Biochemist: The target is FabZ from Aromatoleum aromaticum, the 3-hydroxyacyl-[acyl-carrier-protein] dehydratase of fatty acid synthesis. The binder is a 63-residue minibinder.

Target sequence: MDINEILQYLPHRYPFLLVDRVLEIEEGKRILALKNVTMNEPFFPGHFPHHPVMPGVLIVEAMAQAAALLSFKSMGVKPDENSVVYFAGIDNVRFKRPVVPGDQLLFDVVITQSKRNIYKYKGVARVDGELATEAELTCALKTLS

Starting binder: MSEIFRQIFESIENSKRPPQYLGLYPGIAAKFGSKEEKERFAELIRKYVPPELAEEFLKILYQ

Predicted structure:
Amino acid sequence: MDINEILQYLPHRYPFLLVDRVLEIEEGKRILALKNVTMNEPFFPGHFPHHPVMPGVLIVEAMAQAAALLSFKSMGVKPDENSVVYFAGIDNVRFKRPVVPGDQLLFDVVITQSKRNIYKYKGVARVDGELATEAELTCALKTLS
Amino acid sequence: MSEIFRQIFESIENSKRPPQYLGLYPGIAAKFGSKEEKERFAELIRKYVPPELAEEFLKILYQ
Repeated sequence: MDINEILQYLPHRYPFLLVDRVLEIEEGKRILALKNVTMNEPFFPGHFPHHPVMPGVLIVEAMAQAAALLSFKSMGVKPDENSVVYFAGIDNVRFKRPVVPGDQLLFDVVITQSKRNIYKYKGVARVDGELATEAELTCALKTLS
Repeated sequence: MSEIFRQIFESIENSKRPPQYLGLYPGIAAKFGSKEEKERFAELIRKYVPPELAEEFLKILYQ
């Protein structure tokens, strides 16, 4: 999936659309997505003026966006006025190394459990094959009346 | 309040579909948000999210 296709699935826009490309997707199973981390990211001036480091909360947000893409593609559903995908839980978050300008984040997200409209994921983010972040995610789909 | 969350809240208010935009944030705010940030997010949930879904988001936020 290129960015133009991603824009059809995620409602997020600049500066909080945090997935640039989907490299691989196995519907109902896994997604591999990427974000290029550049010096021009809007969060670097405040984090930190002399030492640019991507905030851990935004690494987890990007991972959640990748998981949401996997959910929409797996269910054959796009976000619309009649449905919401939401994250009910984030657990076992570990940050193993800083993420800095020049890094390419690879998000590898695997469905570990699905029951009705609830999905659980195991997600890892890597830079140059090195583990940067890991988390467990729970999402749900709600159809609005 | 952190500048990151301030920008997130502004993005929510400017979005075309606030409930769908909000959906990725209750778990993140529950995990990483300060008391002030959670209260601000709760205000946005009450303002933009239909009541039945808003109760569910608030439950996640304050778990």

Where does it sit?

Structural biologist: Its second helix lies between the target's strand around Y86 and F87 and the helix carrying V57 and E61. Its first helix meets target F16, and its fourth covers Y86. All structures and outcomes here are computed, with none tested experimentally.

Biochemist: The first step is K to E at position 31. Is binding predicted to survive intact?

Structural biologist: No, it weakens. Binder K31 only grazes target I90 and V93, whereas E31 rests against V93. A carboxylate may suit that nonpolar edge poorly. We keep the starting design.

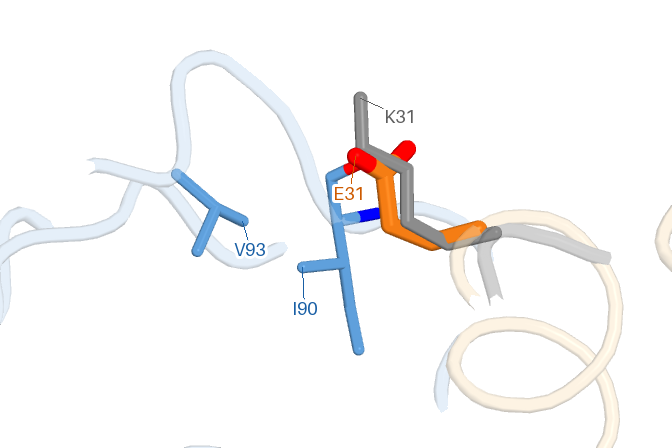
K to E at position 31 near target I90 and V93, with the old side chain gray, the new one orange and target residues blue. Dashes in these pictures mark polar contacts in a single prediction; only those that persist from model to model count as bonds in the text.

Biochemist: How does I to S at position 28 affect the computed favourability of binding?

Structural biologist: It drops sharply. Binder I28 sits against target E61 and I90, and with serine no reliable placement emerges. The site probably needs nonpolar bulk here.

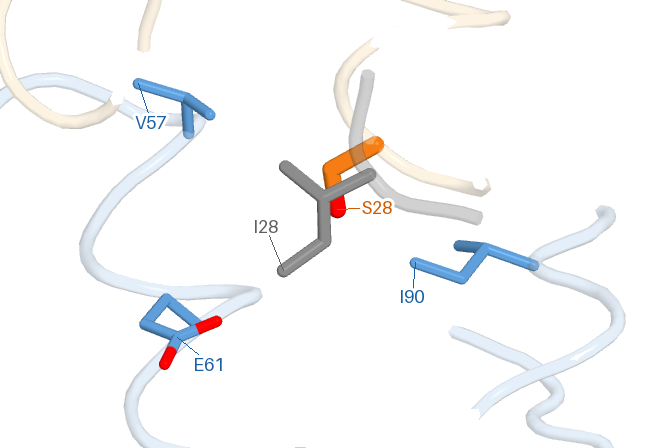
I to S at position 28, laid onto the earlier pose, with target V57, E61 and I90.

Biochemist: True or false: S to R at position 11 would outperform the best design so far.

Structural biologist: False, it is predicted to underperform. Binder S11 brushes target P15 and F16, while arginine only skims R13 and Y14. Binder L24 gains target P11 but loses Q65 and F87, and binder Y21 loses P11, so the larger residue may unsettle nearby packing.

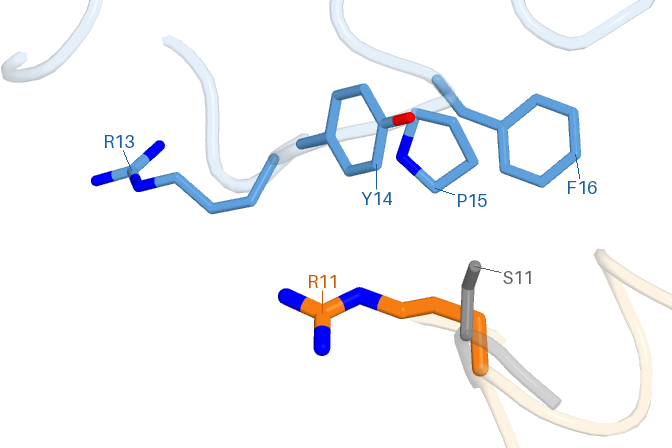
S to R at position 11, with target R13, Y14, P15 and F16.

Biochemist: Could I to A at position 8, with E to Y at position 56, give a tighter hold?

Structural biologist: No, the modelled hold is far looser. Binder I8 leans on target F16, and binder E56 hydrogen-bonds to target Y86. The variant cannot be placed confidently, and either replacement could be responsible.

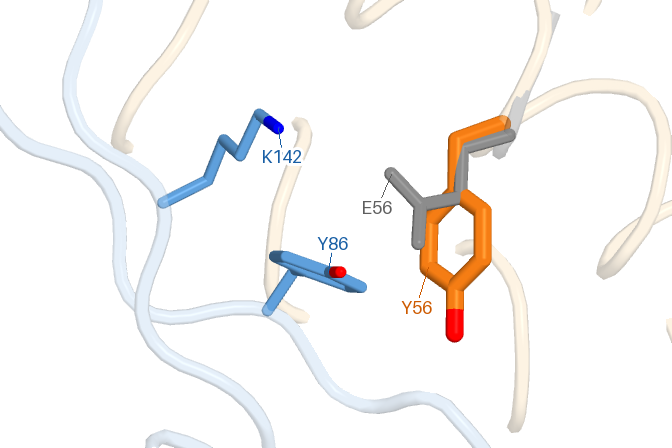
E to Y at position 56, with target Y86 and K142.

Biochemist: Does predicted binding survive L to E at position 53?

Structural biologist: No, it weakens greatly. Binder L53 nestles among target V84, Y86, K142 and L144, and glutamate leaves no dependable pose. Burying a charge there presumably costs more than the nearby lysine repays.

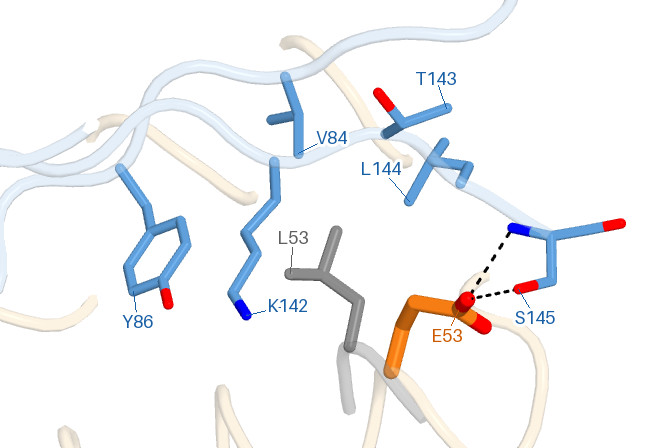
L to E at position 53, with target V84, Y86, K142 and L144.

Biochemist: What does F to I at position 32 do to the favourability of binding?

Structural biologist: It goes down in the prediction. Binder F32 reaches target V57, V60, V93 and F95, but isoleucine keeps only V57, apparently too short for this hydrophobic pocket. Binder G27 also loses its backbone hydrogen bond to target F87.

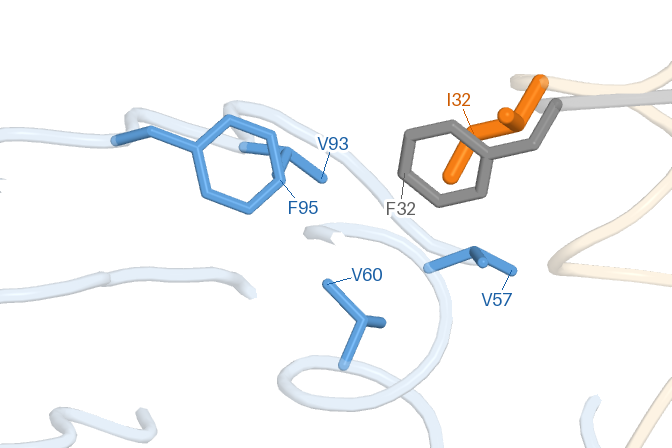
F to I at position 32, with target V57, V60, V93 and F95.

Biochemist: True or false: Y to F at position 25 would beat the best design so far.

Structural biologist: False, the two are predicted to tie. Both rings lie against target H12 and E61, so the hydroxyl seems dispensable. Binder I28 gains target V57 and V60, while binder G27 loses its backbone bond. We keep tyrosine.

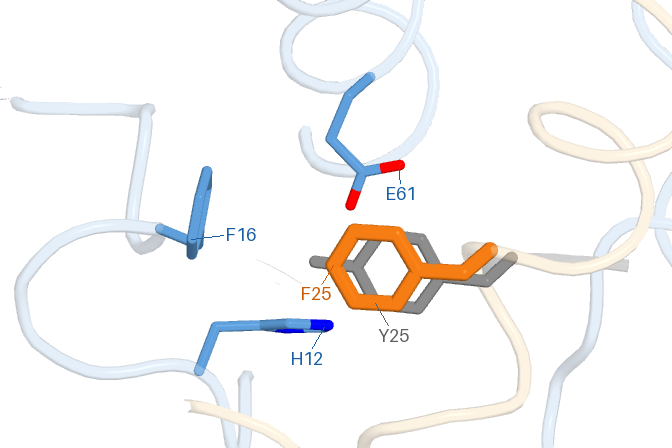
Y to F at position 25, with target H12, F16 and E61.

Biochemist: Could R to A at position 17, with G to A at position 23, tighten the hold?

Structural biologist: No, the computed hold is looser. Binder R17 hydrogen-bonds to the backbone of target P79 and touches D80, and alanine does neither. Binder A23 keeps glycine's backbone bond to target F87 and adds Y86, but binder Q20 loses its bond to target S83. The two replacements' effects cannot be separated.

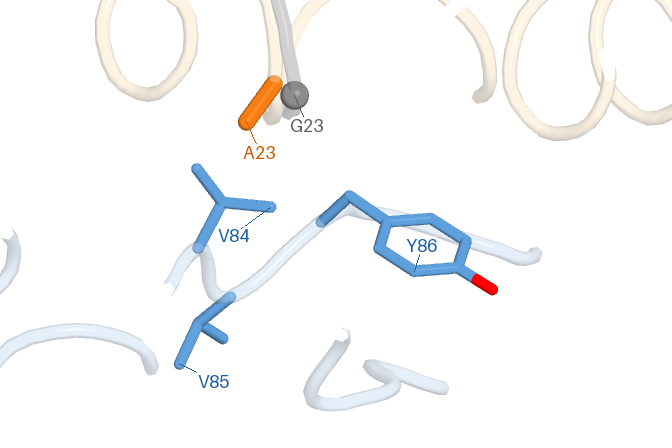
G to A at position 23, with target V84, V85 and Y86.

Biochemist: Does binding survive P to L at position 26?

Structural biologist: Yes, and it is predicted to improve greatly. Binder P26 hardly reaches target F87, whereas leucine settles against Y86, and binder Y21 gains a hydrogen bond to the backbone of target P11. Covering the Y86 ring probably helps, as may removing proline from a helix. This becomes the best design so far.

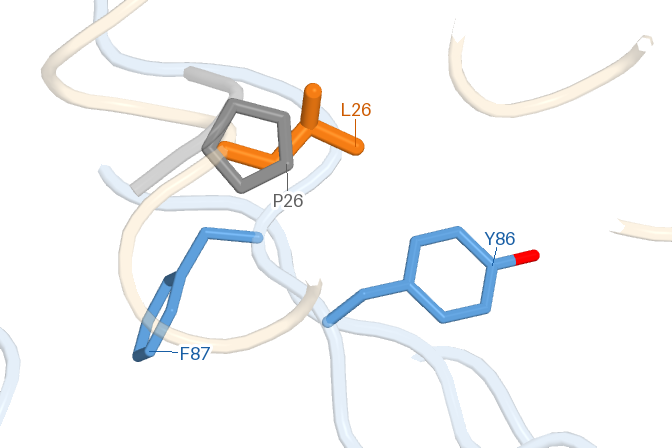
P to L at position 26, with target Y86 and F87.

Biochemist: How does Y to L at position 21 affect the computed favourability of binding?

Structural biologist: It goes up. Leucine gives up tyrosine's bond to the backbone of target P11 but fits against both P11 and H12, and binder L24 regains target F87. Nonpolar fit seems to outweigh that bond. We carry L21 forward with L26.

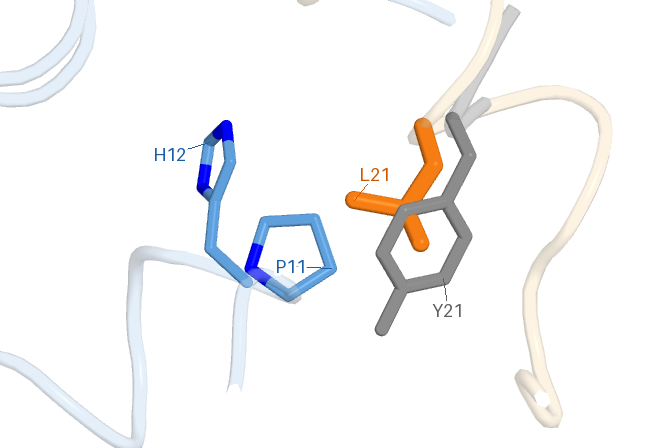
Y to L at position 21, with target P11 and H12.

Biochemist: True or false: R to A at position 17, with Q to R at position 20, would outperform the best design so far.

Structural biologist: False, a tie is predicted. Binder A17 loses target P79 and D80. Binder Q20 bonds to the backbones of target D80 and S83, whereas R20 bonds to that of Y9 and touches P11 and P79. Gains may offset losses, and we keep neither replacement.

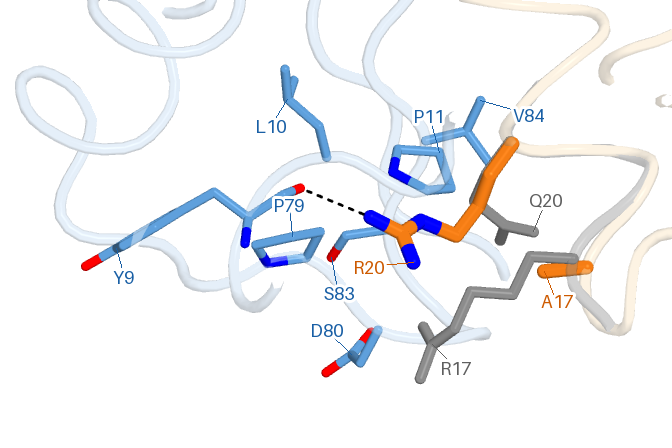
R to A at position 17 and Q to R at position 20, with target Y9, P11, P79, D80 and S83.

Biochemist: Could K to R at position 31, with F to I at position 32, give a tighter hold?

Structural biologist: No, the modelled hold is much looser. Binder R31 keeps lysine's contact with target I90, adds a bond to its backbone and reaches V93, but binder I32 loses target V60 and V93. Isoleucine's earlier result makes it the likely culprit, though arginine's own effect is unknown.

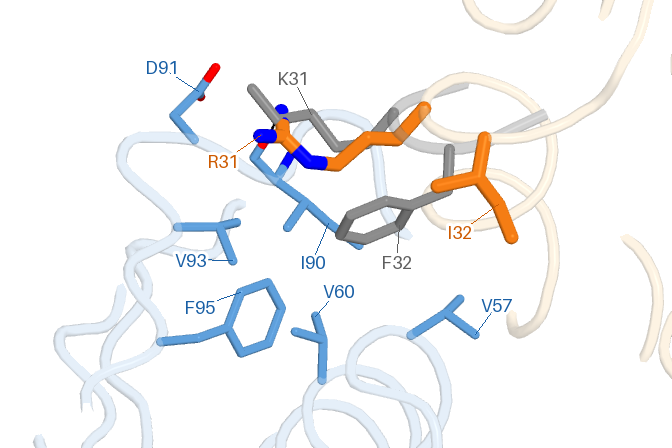
K to R at position 31 and F to I at position 32, with target V57, V60, I90 and V93.

Biochemist: Is binding expected to survive Q to M at position 7?

Structural biologist: Yes, intact and about the same. Either side chain rests on target F16, while binder I4 loses its contact with that ring. We keep glutamine at this step.

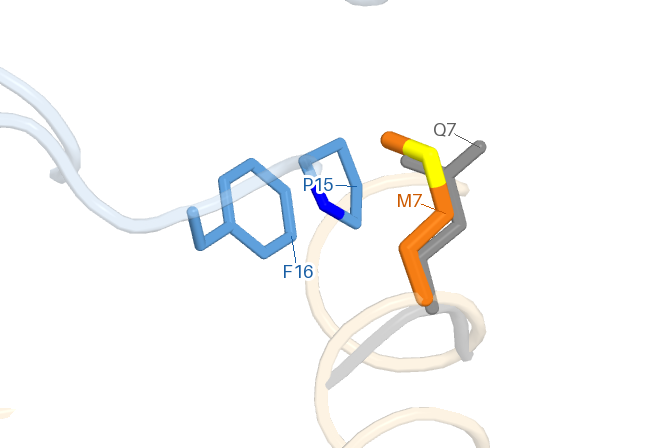
Q to M at position 7, with target P15 and F16.

Biochemist: What does G to E at position 23 do to the predicted favourability of binding?

Structural biologist: It falls steeply. Binder G23 lies close to the target's strand, backbone bonded to F87, and glutamate gives no trustworthy placement. A charged side chain is probably hard to accommodate there.

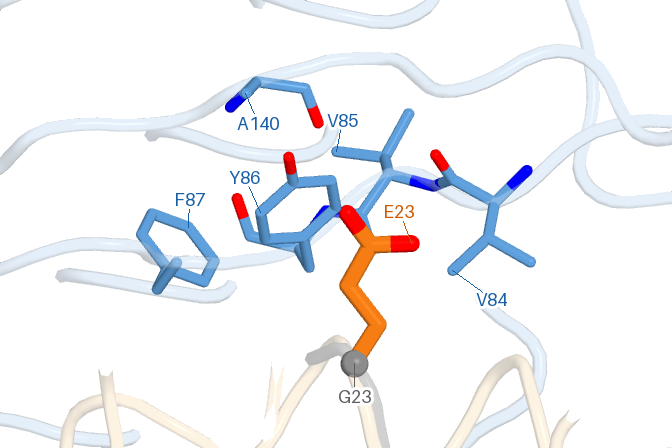
G to E at position 23, laid onto the earlier pose, with target V84, V85, Y86 and F87.

Biochemist: True or false: F to W at position 5, with Q to M at position 7, would beat the best design so far.

Structural biologist: True, it is predicted to outperform it. Binder M7 now extends beyond target F16 to P15 and P42, while neither ring at position 5 steadily touches the target. Since methionine alone ties, tryptophan may help indirectly, though the contacts do not show how. Both replacements carry forward.

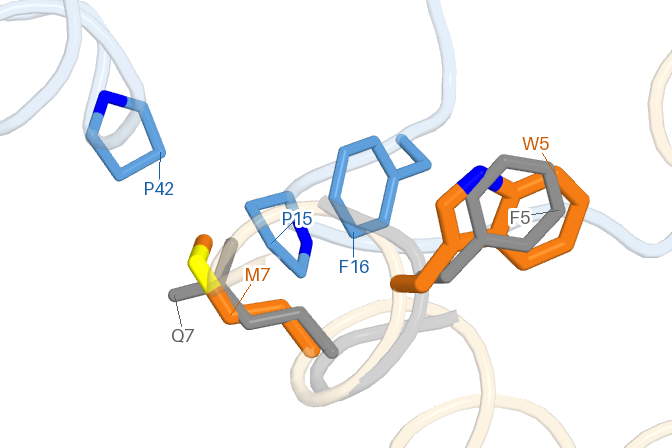
F to W at position 5 and Q to M at position 7, with target P15, F16 and P42.

Biochemist: Could G to N at position 23 tighten the hold?

Structural biologist: No, the computed hold stays similar. Binder N23 keeps the backbone bond to target F87 and adds V84 and Y86, while binder M7 loses target P15. A neutral side chain can fit, suggesting glutamate's trouble is its charge or extra length. Glycine stays.

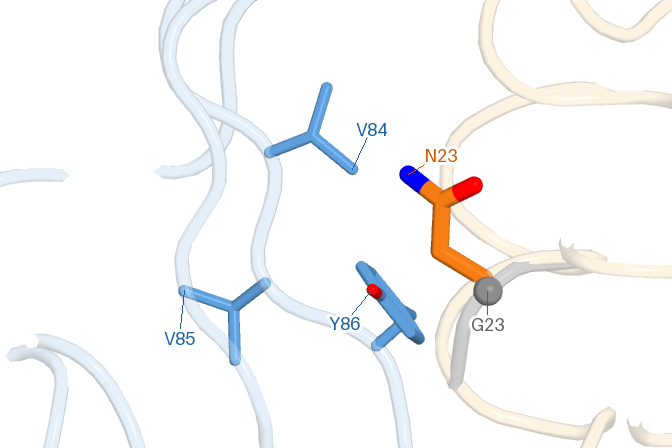
G to N at position 23, with target V84, V85 and Y86.

Biochemist: Which design is best overall?

Structural biologist: The one carrying W5, M7, L21 and L26. It has a confident modelled interface and is predicted to bind far better than the start.

Final binder: MSEIWRMIFESIENSKRPPQLLGLYLGIAAKFGSKEEKERFAELIRKYVPPELAEEFLKILYQ

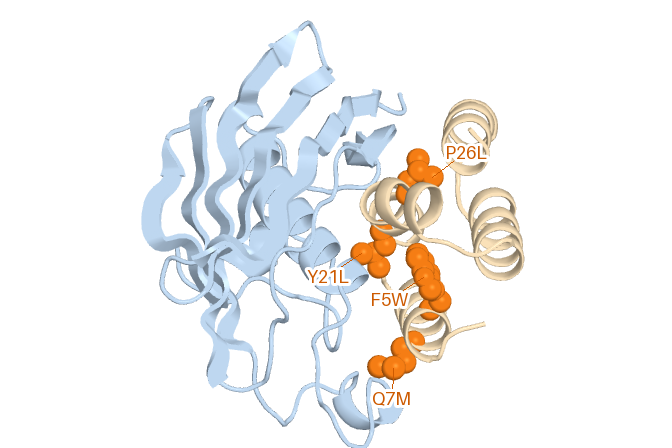
The final complex, with the target pale blue, the binder pale orange and side chains differing from the start as orange spheres.

Biochemist: What does this target want from a binder?

Structural biologist: The predictions favor a largely nonpolar face, with binder G23 and G27 backbone-bonded to target F87. That face needs a large aromatic at binder position 32 for the target's V57, V60 and V93 pocket, and hydrophobic bulk at 28 for target I90 and at 53 for target V84 and L144. Leucine is favored at binder position 26 against target Y86 and at 21 against target P11 and H12. Either tyrosine or phenylalanine serves at binder position 25, and M7, near target F16, helps when paired with W5. The predictions argue against glutamate at binder positions 23, 31 and 53, arginine at 11, proline at 26, and smaller side chains at 28 and 32.